Recognition of an HMA domain by a designed antibody Fv

The target was an HMA (heavy-metal-associated) domain-containing protein from Acetobacteraceae, and the binder was an antibody Fv made of a heavy and a light variable domain.

Target sequence: MRFKIPNMACGGCAKGVTATVREVDPNAVVQVDLEQREVAVETKAADADTLDRALRDAGWKSERLAA

Starting design: VH: QVQLVQSGAEVKKPGASVKVSCKASGYTSTYATVHWVRQAPGQGLEWMGYIYTSRGSTNYHQNFKDRVTMTRDTSISTAYMELSRLRSDDTAVYYCAREDFKYYPPELEIPWGQGTTVTVSS VL: DIVMSQSPSSLSASVGDRVTITCKSSQSLYSSTYNNNLLAWYQQKPGKSPKLLIYWASYRASGVPDRFSGSGSGTDFTLTISSLQPEDFATYYCQQDDDRSTFGQGTKLEIK

Modelled complex:
């Protein structure tokens, strides 16, 4: 599943986004694209709604992308 | 604008325990990782471990895992590091460093506490 | 643990000099999560807490002068100070910053 995150503007933001995802699932596979401000997540423990809520609760302006 | 203030200097005898606090002021969030790093006199930096403040889960360096306990109290934005069975070679300055992962202004810094000197002497 | 080895352990230099400090890791620091190498450089002055200079091998932290630059990938990394200033005399540490962290032993930069 993939998310657009317009306010992920820097390397530290990318670390913050990744930490937010791994709080939900410590075993999640995360790939960040800073130039596109996108994150791809592979997880067996969480669905997209759970991840989107966690990202938004942490202040990330996430938008789910079609997978 | 997060500032970290650590507890004051400690003098301990071998075999005792020490508990160092690290209080975050400014924006208070439970979404952070607090690292503990020590520095013996004239020596380099030695990473001890970290705690996630939200869940309280920890990751300790192998050298400390039998003697270190990291905790937090989210109600007062404070992390703690306790080191037991102290030896003279535990004499060091102990630092906390905080990585917040909740978004607030896009400037990311890793603030460090001022350090806590722990002296272990017989 | 990933072992971080810095070179040199100390060096003396004059204001205006170009200084190079190297850091080698025992295994690759490349992260597919970030498509970057998770290597940081810290500066520490006597009696002070460490200050982040460089993260992800080559990105300057906020407020760090552009005379500081980082380079390298995989296992070999370099911090360069292009024109040394009086305030740059300090000890410099590299750090691998994955889930578990380790620091290099430090490089003390002294005035000549």
């Amino acid at each position: 599943m993939r998310f657009k995150i317009p306010n992920m503007a820097c390397g530290g933001c990318a670390k913050g986004v990744t930490a937010t995802v791994r709080e939900v699932d410590p075993n999640a596979v995360v790939q960040v694209d800073l130039e596109q401000r996108e994150v791809a997540v592979e997880t067996k423990a969480a669905d997209a709604d759970t991840l989107d809520r966690a990202l938004r609760d942490a202040g990330w302006k996430s938008e789910r992308l079609a997978a | 604008q997060v500032q970290l203030v650590q507890s004051g200097a400690e003098v301990k005898k071998p075999g005792a325990s020490v508990k160092v606090s690290c209080k975050a002021s400014g924006y208070t969030s439970t979404y952070a990782t607090v690292h503990w790093v020590r520095q013996a006199p004239g020596q380099g930096l030695e990473w001890m471990g970290y705690i996630y403040t939200s869940r309280g889960s920890t990751n300790y360096h192998q050298n400390f895992k039998d003697r270190v306990t990291m905790t937090r109290d989210t109600s007062i934005s404070t992390a703690y590091m306790e080191l037991s069975r102290l030896r003279s070679d535990d004499t060091a300055v102990y630092y906390c460093a905080r990585e917040d992962f909740k978004y607030y202004p896009p400037e990311l810094e890793i603030p460090w506490g001022q350090g806590t000197t722990v002296t272990v002497s017989s | 643990d990933i072992v971080m080895s810095q070179s040199p352990s100390s060096l003396s230099a004059s204001v205006g000099d170009r200084v190079t400090i190297t850091c080698k890791s025992s295994q690759s620091l490349y992260s597919s999560t970030y498509n970057n190498n998770l290597l940081a450089w810290y500066q520490q002055k006597p009696g002070k807490s460490p200050k982040l200079l460089i993260y992800w091998a080559s990105y300057r932290a906020s407020g760090v002068p552009d005379r500081f630059s980082g380079s390298g990938s995989g296992t070999d990394f370099t911090l360069t100070i292009s024109s040394l200033q009086p305030e740059d005399f300090a000890t410099y540490y590299c750090q691998q910053d994955d889930d578990r962290s380790t620091f290099g032993q430090g490089t003390k930069l002294e005035i000549k």

Binder residues carry the prefix H: or L: for the heavy or light chain, and residues without a prefix belong to the target. Numbering runs sequentially along each chain and follows no antibody convention.

The site centred on a helical stretch from Gly11 to Glu23, where small glycines and alanines lay among charged residues such as Lys15 and Glu23. It also took in the preceding loop, a strand from Val30 to Val32 with nearby Leu34, and the segment from Asp57 to Trp60, where a helix gave way to a loop.

In the starting design, H:Glu99 and L:Asp97 formed salt bridges with Lys15, while H:Ser54 and H:Arg55 made hydrogen bonds to Glu23. CDR-H3 lay against the central helix and reached Gly59 and Trp60, and the light chain met the same helix, the strand and Leu34. Each round was compared with the parent sequence, meaning the best design up to that point. All structures and outcomes came from computational prediction and scoring of the interface, and none was confirmed by experiment.

Round 1. H:Lys102Pro, in CDR-H3, was predicted to be tolerated, scoring about level with the parent sequence. The lysine had made no lasting contact with the target, whereas proline rested against Gly59 and Trp60. Elsewhere, a backbone hydrogen bond appeared between L:Ser32 and Gln31. These added contacts brought no clear gain, and the edit was not kept.

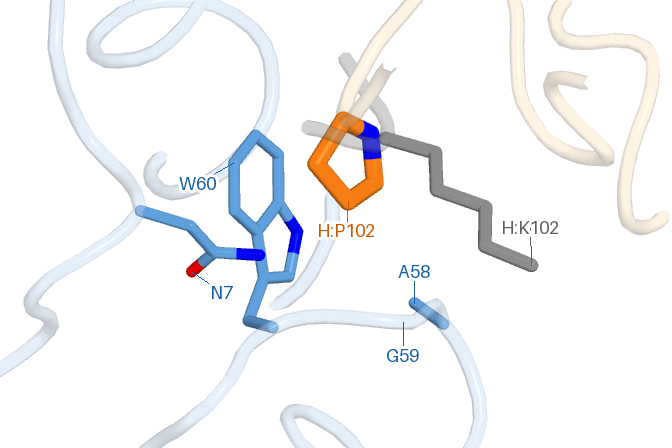
H:Lys102Pro is shown near Asn7, Ala58, Gly59 and Trp60, with the old binder laid onto the new pose, the old side chain gray, the new one orange and the target residues blue. In every panel, a dashed line is a polar contact in that particular model; the text follows the consensus of the predictions, so the two can differ.

Round 2. H:Arg55Lys + H:Lys102Phe was predicted to be advantageous. In CDR-H2, the new lysine preserved the positive charge and still lay against Glu23, but it lacked the arginine's hydrogen bond to that residue's backbone. In CDR-H3, phenylalanine replaced an unengaged side chain and covered Ala58, Gly59 and Trp60. A broad nonpolar ring plausibly suited this patch of small residues beside a tryptophan, although the gain could not be assigned to either edit alone. Both were carried forward in the new parent sequence.

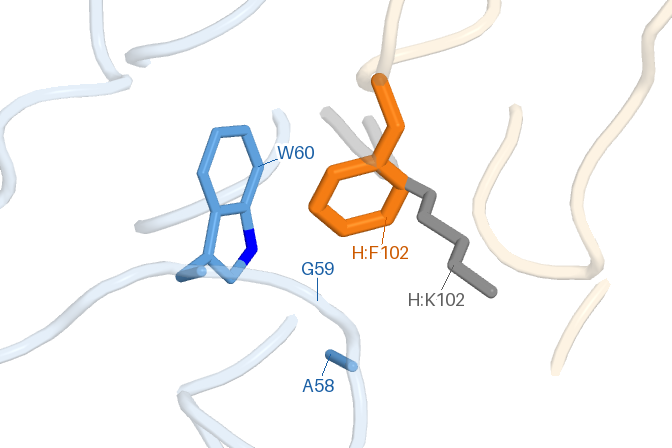
H:Lys102Phe is shown with Ala58, Gly59 and Trp60, the old binder superimposed on the new pose.

Round 3. H:Phe101Leu, in CDR-H3, was inferior by the score. In the parent sequence, the phenylalanine touched both Gly16 on the central helix and Trp60, whereas leucine reached only Gly16. Since both side chains are hydrophobic, the result suggested that the ring's length and flat shape were needed to span the two parts of the site. Phenylalanine was retained.

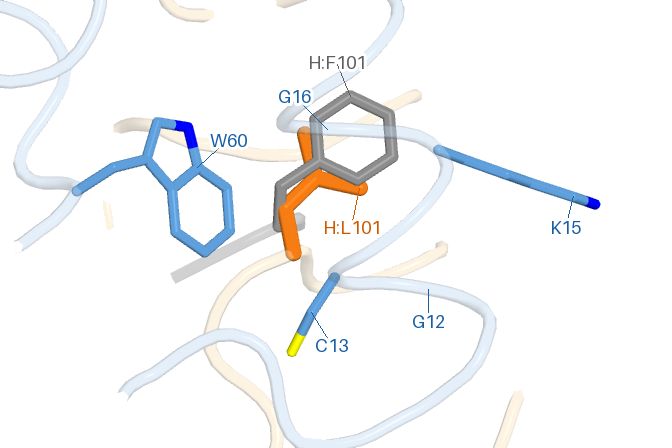
H:Phe101Leu is shown among Gly12, Cys13, Lys15, Gly16 and Trp60.

Round 4. The framework edit L:Tyr55Thr was predicted to be harmful. The tyrosine had only grazed Gly11, and the shorter threonine made no stable contact. Two other interactions also disappeared: the packing of H:Phe101 against Trp60 and a hydrogen bond from L:Tyr34 to Thr18. The tyrosine may therefore have helped to seat the binding loops on the target, contributing more than its faint direct contact implied. The edit was discarded.

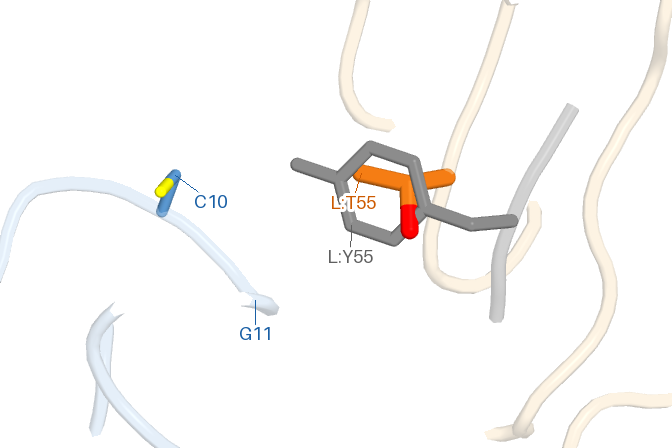
L:Tyr55Thr is shown beside Cys10 and Gly11.

Round 5. H:Phe102Gly was predicted to be damaging. Removing the ring reduced the contact with Ala58, Gly59 and Trp60 to a marginal touch on Ala58. This edit altered position 102 alone and so supported a contribution from the phenylalanine introduced in round 2, although glycine may also have loosened the loop. The parent sequence stood.

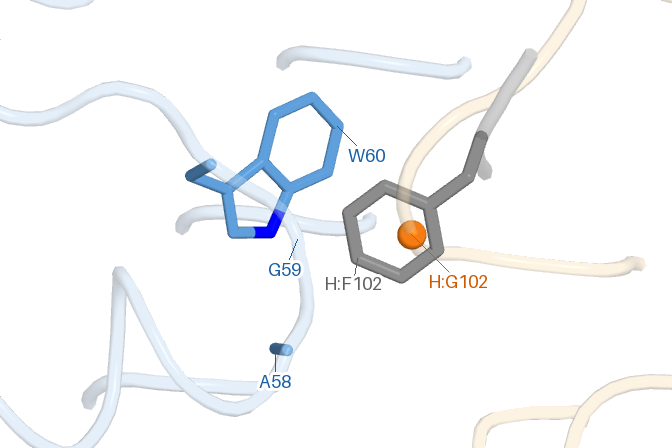
H:Phe102Gly is shown with Ala58, Gly59 and Trp60.

Round 6. H:Glu99Phe, in CDR-H3, was far inferior by the score. The glutamate had formed a salt bridge with Lys15, and after its replacement the binder could not be placed reliably on the target, so no new contacts could be read. A likely explanation was that the edit both removed a charge partner of Lys15 and put a bulky nonpolar group in its place. It was not carried forward.

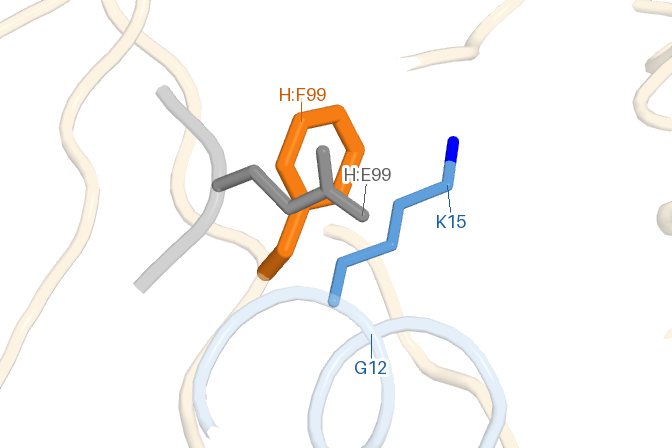
H:Glu99Phe is shown near Gly12 and Lys15.

Round 7. H:Glu99Tyr + H:Phe101Tyr was predicted to be severely damaging. The parent sequence had a salt bridge from position 99 to Lys15 and packing from position 101 onto Gly16 and Trp60, but the variant's modelled complex was too uncertain to interpret. A tyrosine hydroxyl can form hydrogen bonds but ordinarily carries no negative charge. In view of round 6, losing the glutamate could have accounted for the result, which left the effect of tyrosine at position 101 unresolved. Neither edit was kept.

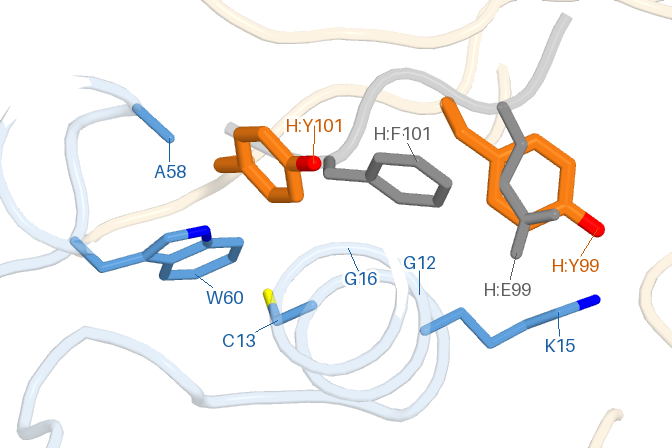
H:Glu99Tyr + H:Phe101Tyr is shown with Gly12, Cys13, Lys15, Gly16, Ala58 and Trp60.

Round 8. L:Ser32Tyr, in CDR-L1, was predicted to be harmless, with little change either way. Serine had only brushed Gln31 on the target strand, and the much larger tyrosine did no more. The position appeared to lie at the rim of the interface, with room for a ring but little for it to engage. Serine stayed.

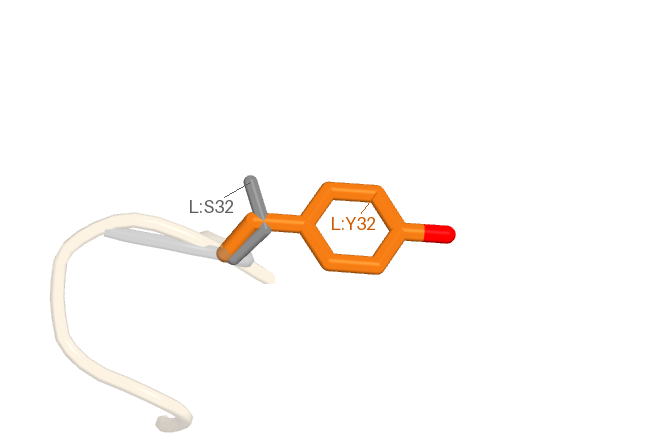
L:Ser32Tyr is shown with no target residue near enough to be drawn.

Round 9. H:Ser54Arg, in CDR-H2, was superior by the score. In the parent sequence the serine made only slight contact with Glu23, whereas arginine lay against it and formed a salt bridge. H:Tyr52 also gained a hydrogen bond to Glu23, while L:Thr33 lost one to the backbone of Val30. The long, positively charged side chain probably supplied both the reach and the complementary charge for this acidic residue. The edit entered the parent sequence.

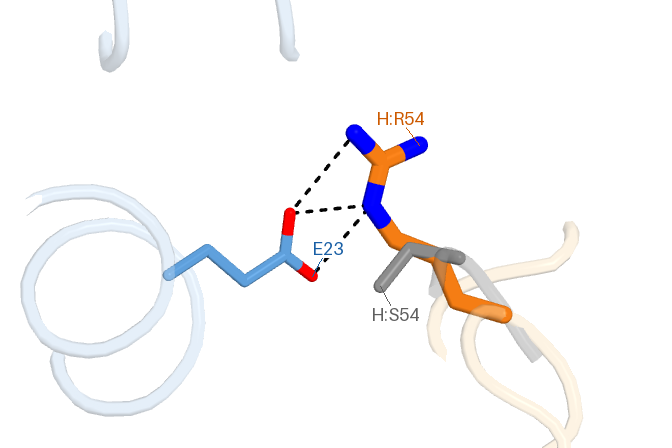
H:Ser54Arg is shown beside Glu23.

Round 10. H:Arg54Tyr was predicted to be harmful. Both the packing and the salt bridge between this position and Glu23 were lost, and the tyrosine merely skimmed Asp57. With small serine and large tyrosine each inferior to arginine, the preference seemed to reflect charge and flexible reach more than bulk. Arginine was retained.

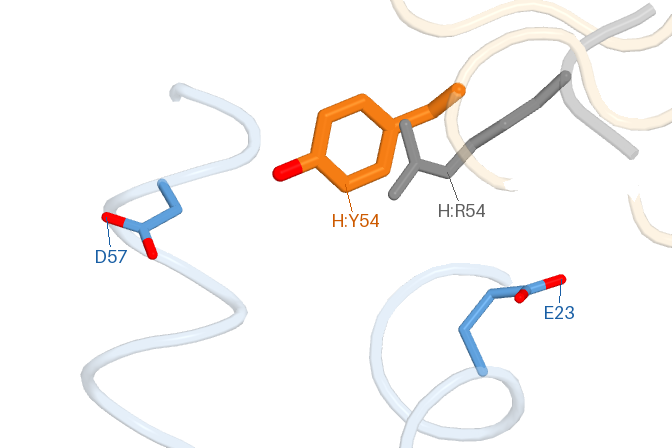
H:Arg54Tyr is shown with Glu23 and Asp57.

Round 11. L:Asp97Tyr, in CDR-L3, was inferior by the score. Aspartate had provided the light chain's salt bridge to Lys15, and tyrosine found no consistent partner. The hydrogen bond from L:Tyr34 to Thr18 was lost as well, although H:Pro106 gained packing against Ala9. Lys15 thus appeared to be best served by acidic partners from both chains, though the penalty here was smaller than for replacing H:Glu99. The edit was dropped.

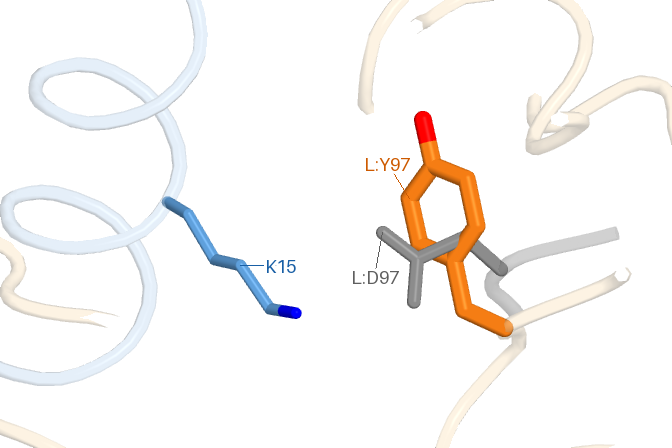
L:Asp97Tyr is shown beside Lys15.

Round 12. L:Tyr59Lys, in CDR-L2, was predicted to be tolerated without benefit. The tyrosine had been at the limit of contact with Leu34, and lysine did not settle against the target. Elsewhere, L:Thr33 regained its hydrogen bond to the Val30 backbone. The ring apparently contributed little, and the parent sequence was left unchanged.

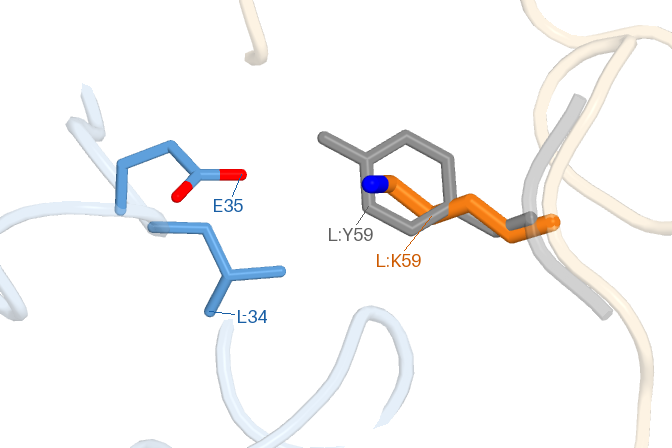
L:Tyr59Lys is shown near Leu34 and Glu35.

Round 13. L:Tyr59Trp was about equivalent to the parent sequence by the score. The larger indole ring made fuller contact with Leu34, which tyrosine had scarcely reached. Since neither removing nor enlarging this contact made a clear difference, position 59 seemed peripheral to recognition. Tyrosine again stayed.

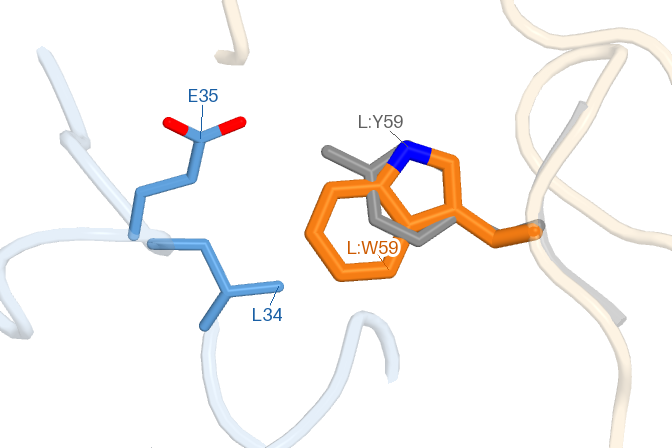
L:Tyr59Trp is shown near Leu34 and Glu35.

Round 14. L:Tyr55Val was predicted to be damaging. In the current parent sequence, this framework tyrosine rested on Gly11 and made a hydrogen bond to its backbone. Valine did neither, and added packing of L:Tyr34 against Thr18 did not compensate. Valine and the threonine of round 4 are both short, β-branched residues, one nonpolar and one polar, so their shared outcome suggested a need for the tyrosine's size and reach. The edit was not kept.

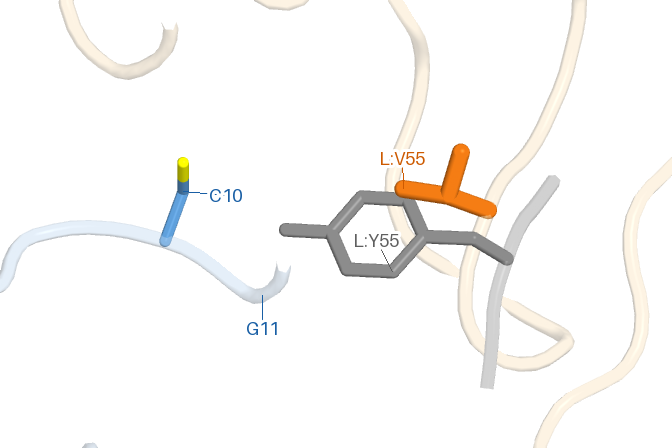
L:Tyr55Val is shown beside Cys10 and Gly11.

Round 15. H:Pro106Gly, in CDR-H3, was predicted to be helpful. Proline had lightly touched Ala9 and Cys10, and glycine made no persistent contact of its own. However, nearby H:Tyr103 gained packing against Cys10, Gly12 and Cys13, while H:Phe101 lost packing against Lys15. The benefit was probably indirect: exchanging a constrained backbone for a flexible one may have let the loop fit its tyrosine against the start of the helix. The edit was carried forward.

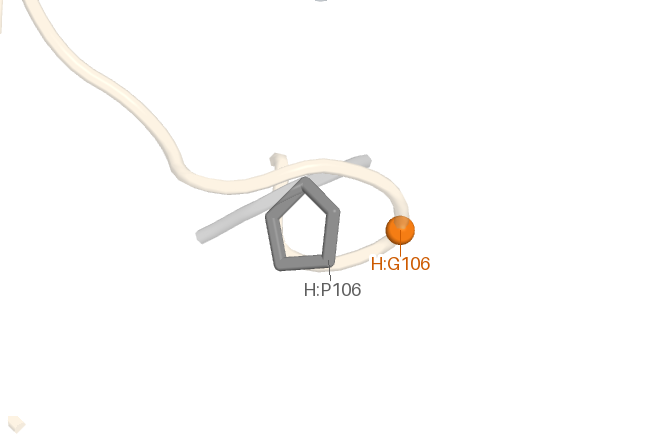
H:Pro106Gly is shown with no target residue near enough to be drawn.

The best design overall came from round 15 and differed from the start by H:Ser54Arg + H:Arg55Lys + H:Lys102Phe + H:Pro106Gly. It was far superior to the starting design by the score, and its interface was predicted with confidence.

Final design: VH: QVQLVQSGAEVKKPGASVKVSCKASGYTSTYATVHWVRQAPGQGLEWMGYIYTRKGSTNYHQNFKDRVTMTRDTSISTAYMELSRLRSDDTAVYYCAREDFFYYPGELEIPWGQGTTVTVSS VL: DIVMSQSPSSLSASVGDRVTITCKSSQSLYSSTYNNNLLAWYQQKPGKSPKLLIYWASYRASGVPDRFSGSGSGTDFTLTISSLQPEDFATYYCQQDDDRSTFGQGTKLEIK

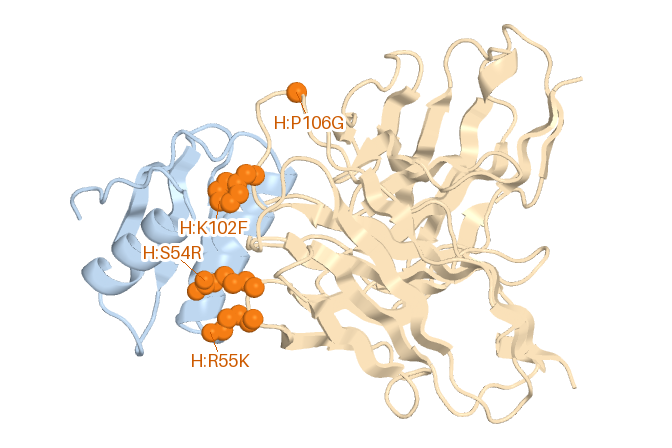
The whole final complex is shown with the target in pale blue, the binder in pale orange and the side chains that differ from the start as orange spheres.

The predictions favored a binder that matched the charges of Lys15 and Glu23 on the central helix. Lys15 was best met by acidic side chains at both H:Glu99 and L:Asp97. Glu23 was best met by the long, basic H:Arg54, accompanied by H:Tyr52 and H:Lys55, whose separate contributions were not tested.

They also favored aromatic rings over the target's small residues: H:Phe101 across Gly16, Ala19 and Trp60, H:Phe102 over Ala58 to Trp60, and H:Tyr103 against Cys10, Gly12 and Cys13, apparently assisted by the flexible H:Gly106. L:Tyr55 was preferred to shorter residues, even though it was not among the final direct contacts. L:Thr33, L:Tyr34 and L:Trp56 together covered the strand, the helix and Leu34, but were never varied.

By these predictions, the edits to avoid were aromatic replacements of the salt-bridging residues, above all H:Glu99, and smaller side chains in place of H:Phe101, H:Phe102 or L:Tyr55. The edits tried at L:Ser32 and L:Tyr59 were tolerated, but extra bulk at these outlying positions brought no predicted advantage.